# Side-chain swaps in an antibody Fv against a Nocardioides acyl carrier protein

The target is an acyl carrier protein from Nocardioides.

Target sequence: MTENGRERIERILVQEWSELLPEATVEPSSNIFALGAHSLMIGRIASRCRARHGIDLEFAAFFELPVIRDLARSAAERAAAS

Starting Fv, with VH and VL each numbered sequentially: VH: EVQLVESGGGLVQPGGSLRLSCAASGFTFSSSAMNWVRQAPGKGLEWVSYINSAGDTTYYADSVKGRFTISRDNAKNSLYLQMNSLRAEDTAVYYCARLLFGGGYAFYFDHWGQGTLVTVSS VL: DIQLTQSPSSLSASVGDRVTITCQASQDVYSYLNWYQQKPGKAPKLLIYDATTLHTGVPSRFSGSGSGTDFTFTISSLQPEDIATYYCQQIWTPISITFGGGTKVEIK

A model of the two together, with the target as the first chain:
Amino acid sequence: MTENGRERIERILVQEWSELLPEATVEPSSNIFALGAHSLMIGRIASRCRARHGIDLEFAAFFELPVIRDLARSAAERAAAS
Amino acid sequence: EVQLVESGGGLVQPGGSLRLSCAASGFTFSSSAMNWVRQAPGKGLEWVSYINSAGDTTYYADSVKGRFTISRDNAKNSLYLQMNSLRAEDTAVYYCARLLFGGGYAFYFDHWGQGTLVTVSS
Amino acid sequence: DIQLTQSPSSLSASVGDRVTITCQASQDVYSYLNWYQQKPGKAPKLLIYDATTLHTGVPSRFSGSGSGTDFTFTISSLQPEDIATYYCQQIWTPISITFGGGTKVEIK
């Protein structure tokens, strides 16, 4: 069974952020900045999402939607619209 | 042209409340994150608060957390700062500022209002 | 919070002089440092962003350099209209935005 687009992107973001923040508990409800994320990490996450998973995330979107679940929802909606 | 106009400043006693407004025009307000920055008389700039374009994510400087609330009404092109439990150290000119994403990693305040003075004195 | 220390806090110089202001961050902020000019009685105005990039319409006598923790702002030939206070600013994350203490520039 395939995940829906939102659930897939959410799982991927949790996975990728967990790799960069190994001391943090990363959950879909997590605000990345509360976990210690900064602009350089965001650049790396965006690059990894594109290269590993074929997901395009705008750098500014992480600042607008810092909660992982919210970003995943927005990204899934954008992908479905295209 | 981009315009930001603050209002609502005035004299208030310690412990009092005040609500600042910032009227925006000349740009798509609903697409921009907004900030409040203050400057005490004769002193430097101090960031106060951030709100994202949708209005559902907010951040505050430690000095104002729990006392100040930033909000926005995108239908009215307006930014607000509700200030409660005011203290003498909150005396400052309050500016609203547009946060612009300039590509790559660049964020900056590209436009500022003229400021509104808040004086907290007994 | 990231502390930004500007030096000097004030200076006086003659028209035509080269003016240099430094900003030191308490931790690495990469290139995420901006410079603002505030003339007396006015709101701040962006001059430089991303450490080195001049904002549109800013005269070429203004420049910025540095990365990491040590940043420099330079006016190559001071003009009378450059009387102002200058501030560095960092935006490492949106939850912690800080300004330097400012450098007041006056004409002798």
């Amino acid at each position: 069974m395939t995940e829906n687009g939102r659930e897939r992107i959410e799982r991927i973001l949790v996975q990728e952020w967990s790799e960069l923040l190994p001391e943090a508990t990363v959950e879909p409800s997590s605000n990345i900045f509360a976990l210690g994320a900064h602009s350089l990490m965001i650049g790396r996450i965006a690059s990894r999402c594109r290269a590993r998973h074929g997901i395009d995330l705008e750098f500014a979107a992480f600042f607008e939607l810092p909660v992982i679940r919210d970003l995943a929802r927005s990204a899934a909606e954008r992908a479905a619209a295209s | 042209e981009v315009q930001l106009v603050e209002s609502g400043g005035g004299l208030v006693q310690p412990g009092g409340s005040l609500r600042l407004s910032c009227a925006a025009s000349g740009f798509t307000f609903s697409s921009s994150a907004m900030n409040w920055v203050r400057q005490a008389p004769g002193k430097g700039l101090e960031w106060v608060s951030y709100i994202n374009s949708a209005g559902d994510t907010t951040y505050y400087a430690d000095s104002v957390k729990g006392r100040f609330t930033i909000s926005r009404d995108n239908a009215k092109n307006s930014l607000y700062l509700q200030m409660n439990s005011l203290r003498a150290e909150d005396t400052a000119v309050y500016y609203c500022a547009r946060l612009l994403f300039g590509g790559g990693y660049a964020f900056y305040f590209d436009h500022w209002g003229q400021g509104t003075l808040v004086t907290v004195s007994s | 919070d990231i502390q930004l220390t500007q030096s000097p806090s004030s200076l006086s110089a003659s028209v035509g002089d080269r003016v240099t202001i430094t900003c030191q961050a308490s931790q690495d902020v990469y290139s995420y440092l901006n410079w603002y000019q505030q003339k007396p009685g006015k709101a701040p105005k962006l001059l430089i962003y991303d450490a080195t990039t001049l904002h549109t319409g800013v005269p070429s006598r203004f420049s910025g350099s540095g990365s990491g923790t040590d940043f420099t702002f330079t006016i190559s030939s001071l003009q009378p209209e450059d009387i102002a206070t200058y501030y560095c600013q960092q935006i490492w994350t949106p939850i912690s935005i800080t300004f330097g203490g400012g450098t007041k520039v006056e004409i002798k």

All structures and binding effects described here are computed predictions, and none is an experimental measurement.

## VH N52→R

VH N52, in CDR-H2, lies against target E64 and hydrogen-bonds to its backbone. With arginine here, predicted binding is much weaker than for the starting design, which remains the baseline.

The model cannot place the mutant reliably on the target. Arginine might seem a natural partner for a glutamate, but the original bond is to the main chain. A long side chain probably cannot fit where the short amide does.

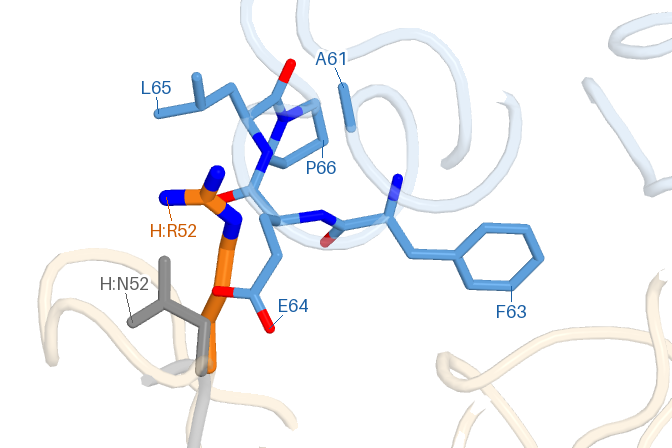
VH N52→R laid onto the baseline pose near target F63, E64 and P66, with the old side chain gray, the new one orange and target residues blue. The close-ups each come from a single predicted structure, whose polar contacts are dashed; a bond that most other predictions lack is treated as absent in the text.

## VH F101→L

In CDR-H3, VH F101 rests against target A60. The leucine mutant is predicted to bind far more weakly, and the swap is dropped.

No dependable binding pose emerges. Leucine keeps the hydrophobic character, so the loss suggests that the size or flat shape of the ring matters.

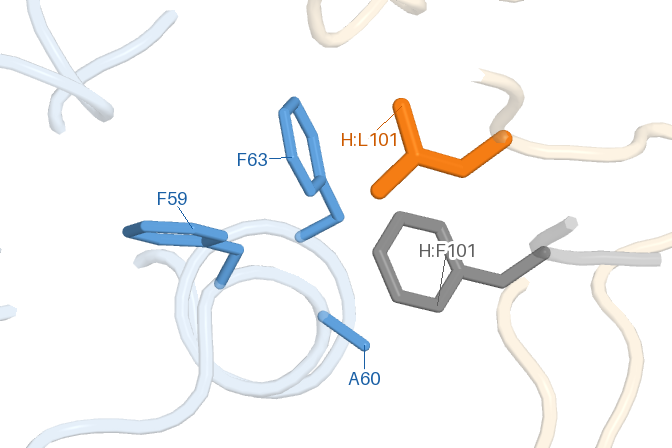
VH F101→L, shown with target F59, A60 and F63.

## VH S53→D

VH S53, in CDR-H2, hydrogen-bonds to target E64 through both its backbone and its side chain. Aspartate makes predicted affinity much lower, so serine stays.

The mutant's placement is uncertain, but the chemistry offers an explanation. A hydroxyl can donate a hydrogen bond to glutamate, whereas a carboxylate normally cannot and also brings a repelling charge.

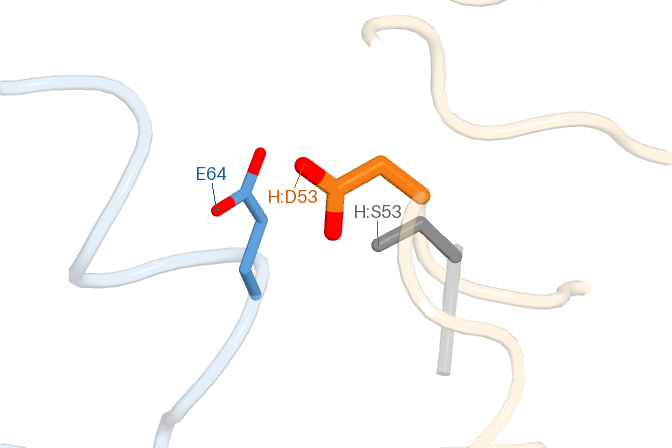
VH S53→D beside target E64.

## VL W92→L

VL W92, in CDR-L3, leans on target H38, and its backbone hydrogen-bonds to target S39. Predicted binding is stronger with leucine, and this mutant becomes the baseline.

L92 keeps the H38 contact without the S39 bond. Meanwhile, VL Y30 comes against H38, the backbone of VH Y105 bonds to S39, and VH Y50 loses its bond to the backbone of target F63. The smaller side chain may let the surrounding loops settle better around H38.

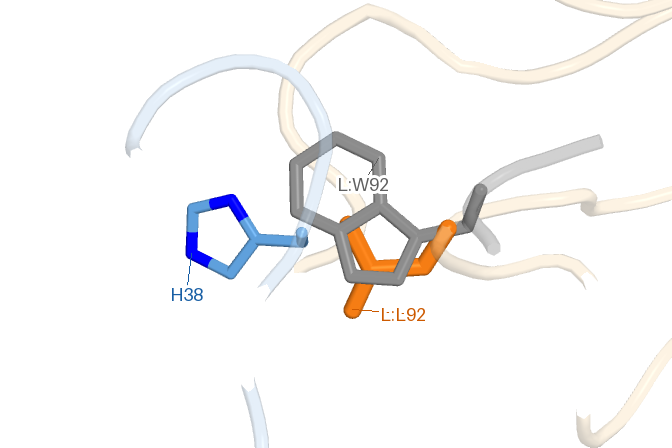
VL W92→L next to target H38.

## VH Y105→F

VH Y105, in CDR-H3, touches target G43 and F59 and has that backbone bond to S39. Removing its hydroxyl leaves predicted affinity about the same, and the baseline keeps tyrosine.

F105 still meets G43 and F59, but the S39 bond passes to the backbone of VL L92. VH Y50 regains its bond to target F63, and VH F101 reaches target F59. The hydroxyl appears to contribute little.

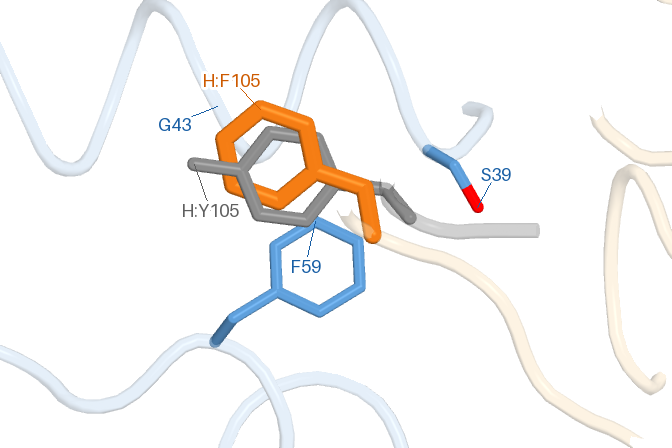
VH Y105→F with target S39, G43 and F59.

## VL T93→D

VL T93, in CDR-L3, sits against target F33 and H38. The aspartate mutant is predicted to bind more weakly and is set aside.

D93 holds on to F33 but loses H38. Elsewhere, VL Y30 hydrogen-bonds to H38, VH F101 touches target F59, and VL L92 takes over the S39 bond from VH Y105. These additions do not compensate, perhaps because a charge is costly beside the F33 ring, where threonine offers a methyl group.

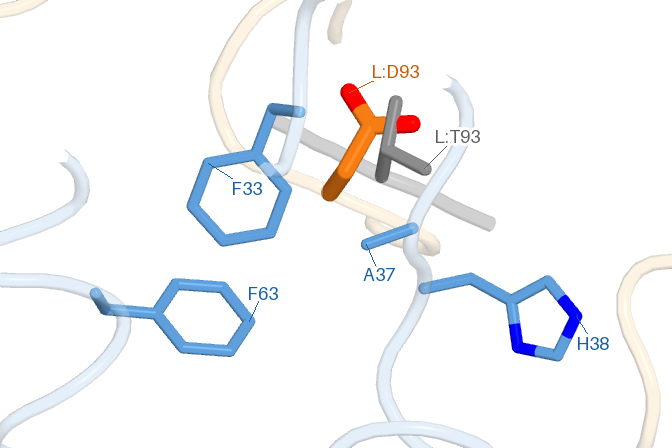
VL T93→D among target F33, A37, H38 and F63.

## VH N52→Y

In the current baseline, VH N52 still bonds to the backbone of target E64. With tyrosine in its place, predicted binding is far weaker, so asparagine is retained.

The model finds no convincing arrangement for the complex. Arginine and tyrosine differ chemically but are both much larger than asparagine, which points to a tight space suited to a short hydrogen-bonding group.

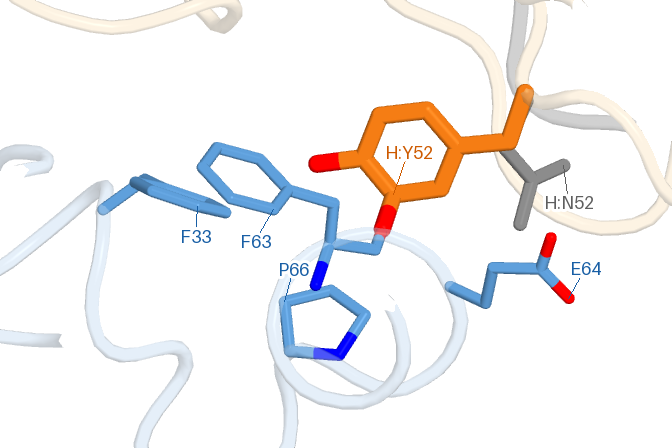
VH N52→Y near target F33, F63, E64 and P66.

## VH S53→E

This swap puts glutamate in place of VH S53, whose hydroxyl and backbone both bond to target E64. Predicted affinity is much lower, and the baseline is unchanged.

The pose is unreliable, as it is with aspartate. Lengthening the acid does not help, consistent with charge repulsion and the loss of a donor, although crowding could also contribute.

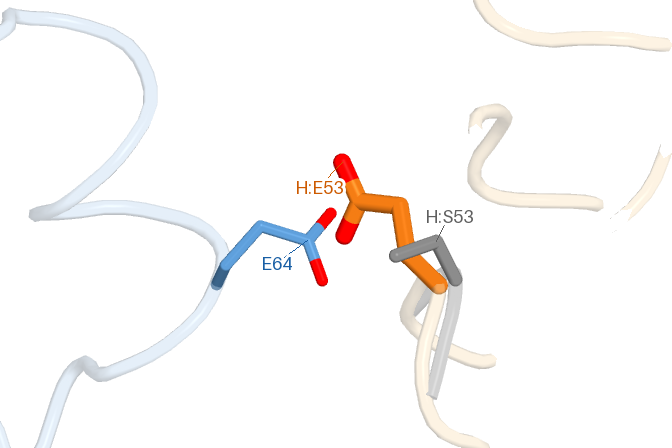
VH S53→E laid onto the baseline pose beside target E64.

## VH D56→L

VH D56, in CDR-H2, only grazes target E64. The leucine mutant is predicted to bind about as tightly as the baseline and is not carried forward.

L56 makes no lasting contact with the target, while VH F101 picks up target F59. Removing an acid near E64 might be expected to help, but this position seems too peripheral for its charge to matter much.

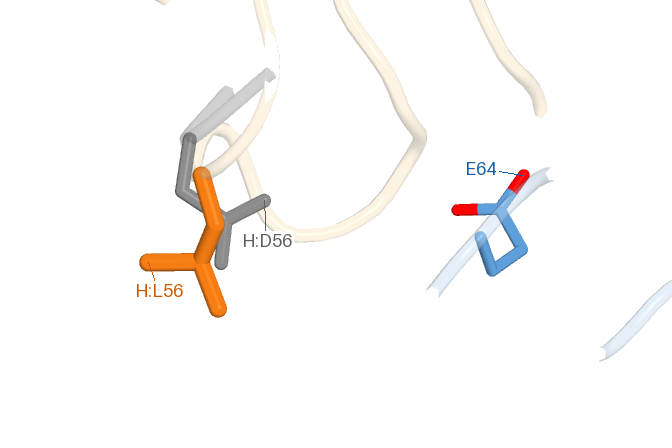
VH D56→L and target E64.

## VH F107→I

VH F107, in CDR-H3, contacts target F63 in the baseline. Isoleucine gives higher predicted affinity, and the new baseline carries it together with VL W92→L.

Although smaller, I107 reaches both F59 and F63 of the target. VH F101 also gains F59, and the backbone of VL L92 bonds to target S39 in place of VH Y105. A compact aliphatic group plausibly fits against these target rings more easily than another ring does.

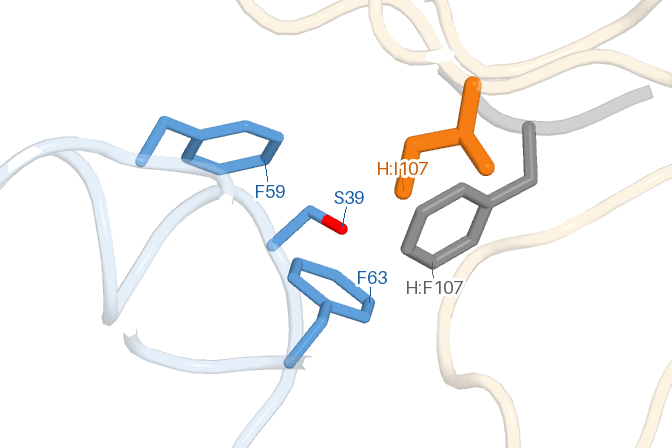
VH F107→I with target S39, F59 and F63.

## VH F101→E

VH F101 now lies against target F59, A60 and F63. Changing it to glutamate makes predicted binding much weaker, so phenylalanine remains.

The model gives no trustworthy pose. Burying a carboxylate on this nonpolar patch would be expensive, and target E64 is nearby. Since leucine also fares badly, the position seems to need the ring's shape or bulk as well as its hydrophobicity.

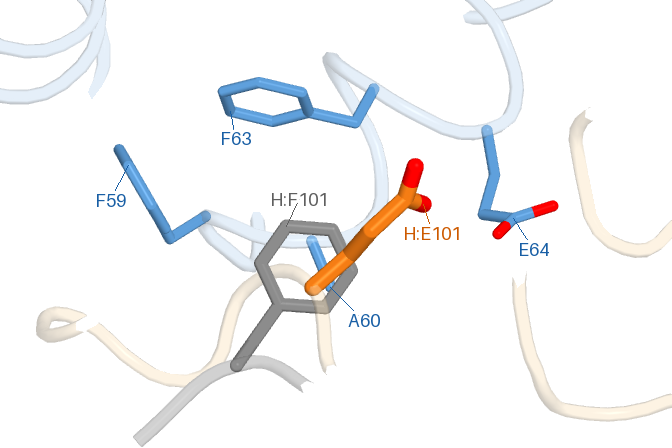
VH F101→E laid onto the baseline pose near target F59, A60, F63 and E64.

## VH Y59→I

VH Y59, in CDR-H2, hydrogen-bonds to target N31. The isoleucine mutant is predicted to bind far more weakly and is discarded.

I59 has no persistent contact with the target. It lacks both the reach and the hydroxyl of tyrosine, so this swap cannot separate the value of the hydrogen bond from that of the ring.

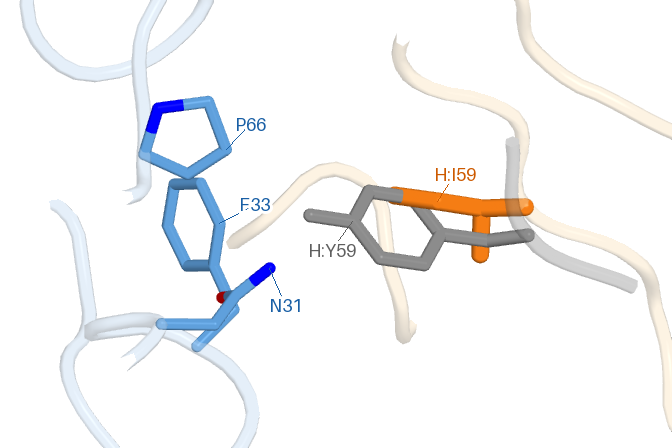
VH Y59→I near target N31, F33 and P66.

## VH I107→L

VH I107 touches target F59 and F63. With its isomer leucine, predicted affinity is essentially unchanged, and isoleucine stays in the baseline.

L107 keeps F63 but not F59, and the bonding to target S39 shifts from VL L92 back to VH Y105. Either aliphatic shape seems acceptable, so the earlier gain over phenylalanine may owe more to reduced bulk than to the F59 contact itself.

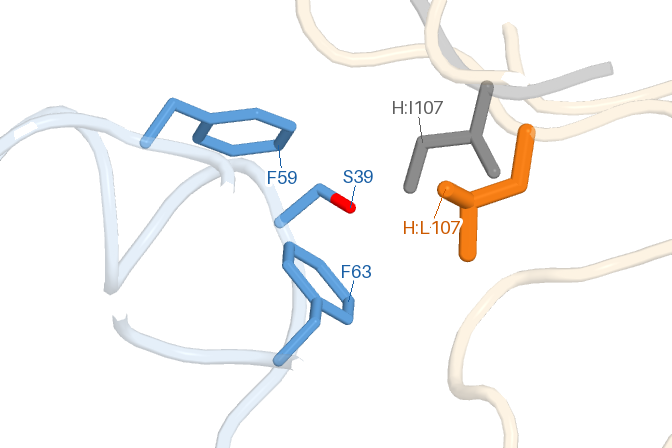
VH I107→L with target S39, F59 and F63.

## VL I95→L

VL I95, in CDR-L3, rests on target F33. Predicted binding is about the same with leucine, and the swap is not adopted.

L95 touches F33 too, with no changes elsewhere. This contact apparently tolerates either branching pattern.

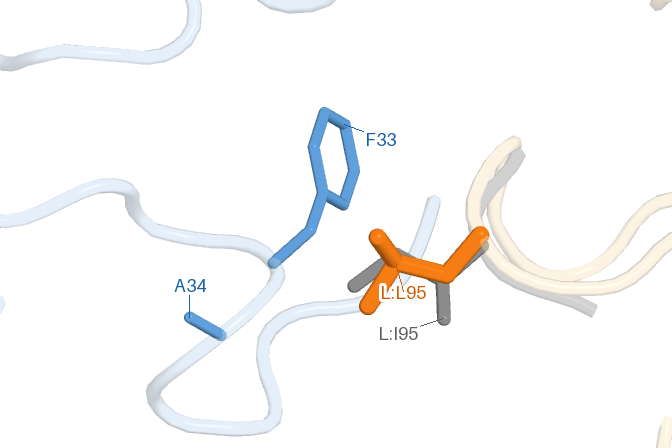
VL I95→L beside target F33 and A34.

## VH Y105→N

In this baseline, VH Y105 contacts only target F59. The asparagine mutant is predicted to bind more tightly and becomes the baseline.

N105 also lies against F59 and adds no hydrogen bond to the target, so the contacts do not explain the gain. Given that phenylalanine makes little difference, shedding the ring may ease crowding or suit the loop's conformation.

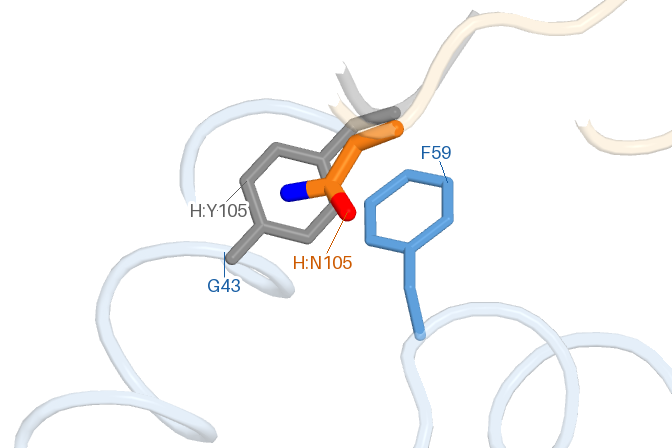
VH Y105→N with target G43 and F59.

## The final design

The best design combines VL W92→L, VH F107→I and VH Y105→N. Its predicted binding is far stronger than that of the starting Fv, and its interface is modelled with confidence.

Final sequence: VH: EVQLVESGGGLVQPGGSLRLSCAASGFTFSSSAMNWVRQAPGKGLEWVSYINSAGDTTYYADSVKGRFTISRDNAKNSLYLQMNSLRAEDTAVYYCARLLFGGGNAIYFDHWGQGTLVTVSS VL: DIQLTQSPSSLSASVGDRVTITCQASQDVYSYLNWYQQKPGKAPKLLIYDATTLHTGVPSRFSGSGSGTDFTFTISSLQPEDIATYYCQQILTPISITFGGGTKVEIK

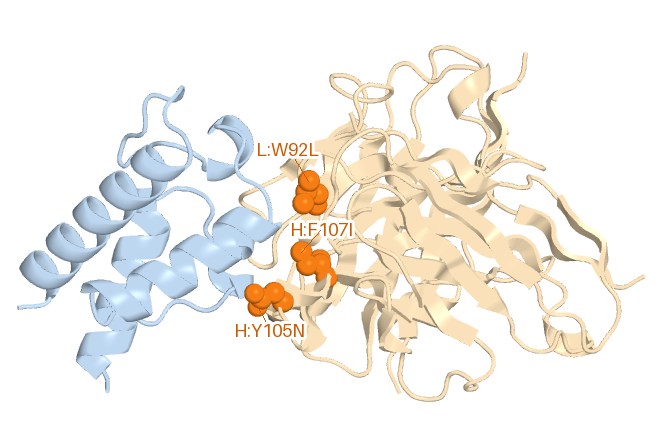
The whole final complex, with the target pale blue, the Fv pale orange and the side chains that differ from the start as orange spheres.

## What this target wants from a binder

Against the helical patch of target F59, A60 and F63, the predictions favor an aromatic ring at VH 101 with smaller neighbors: isoleucine or leucine at VH 107 and asparagine at VH 105. Leucine and glutamate are both poor substitutes for VH F101.

At target E64, they favor short, neutral hydrogen-bonding residues, namely VH N52 and S53. Avoid bulk at VH 52 and acids at VH 53. Keep VH Y59 to reach target N31, while VH 56 accepts either aspartate or leucine.

Around target F33 and H38, the preference is for modest, uncharged CDR-L3 side chains: leucine over tryptophan at VL 92, threonine over aspartate at VL 93, and isoleucine or leucine at VL 95. The final interface also includes VL P94 on target F33 and F63, VL Y30 and Y32 along target H38 to L40, and VH T57 on target P66, though no swap tests these.

Overall, the predictions favor trimming selected aromatics in the CDR3 loops while preserving VH F101 and the CDR-H2 hydrogen bonds to target N31 and E64.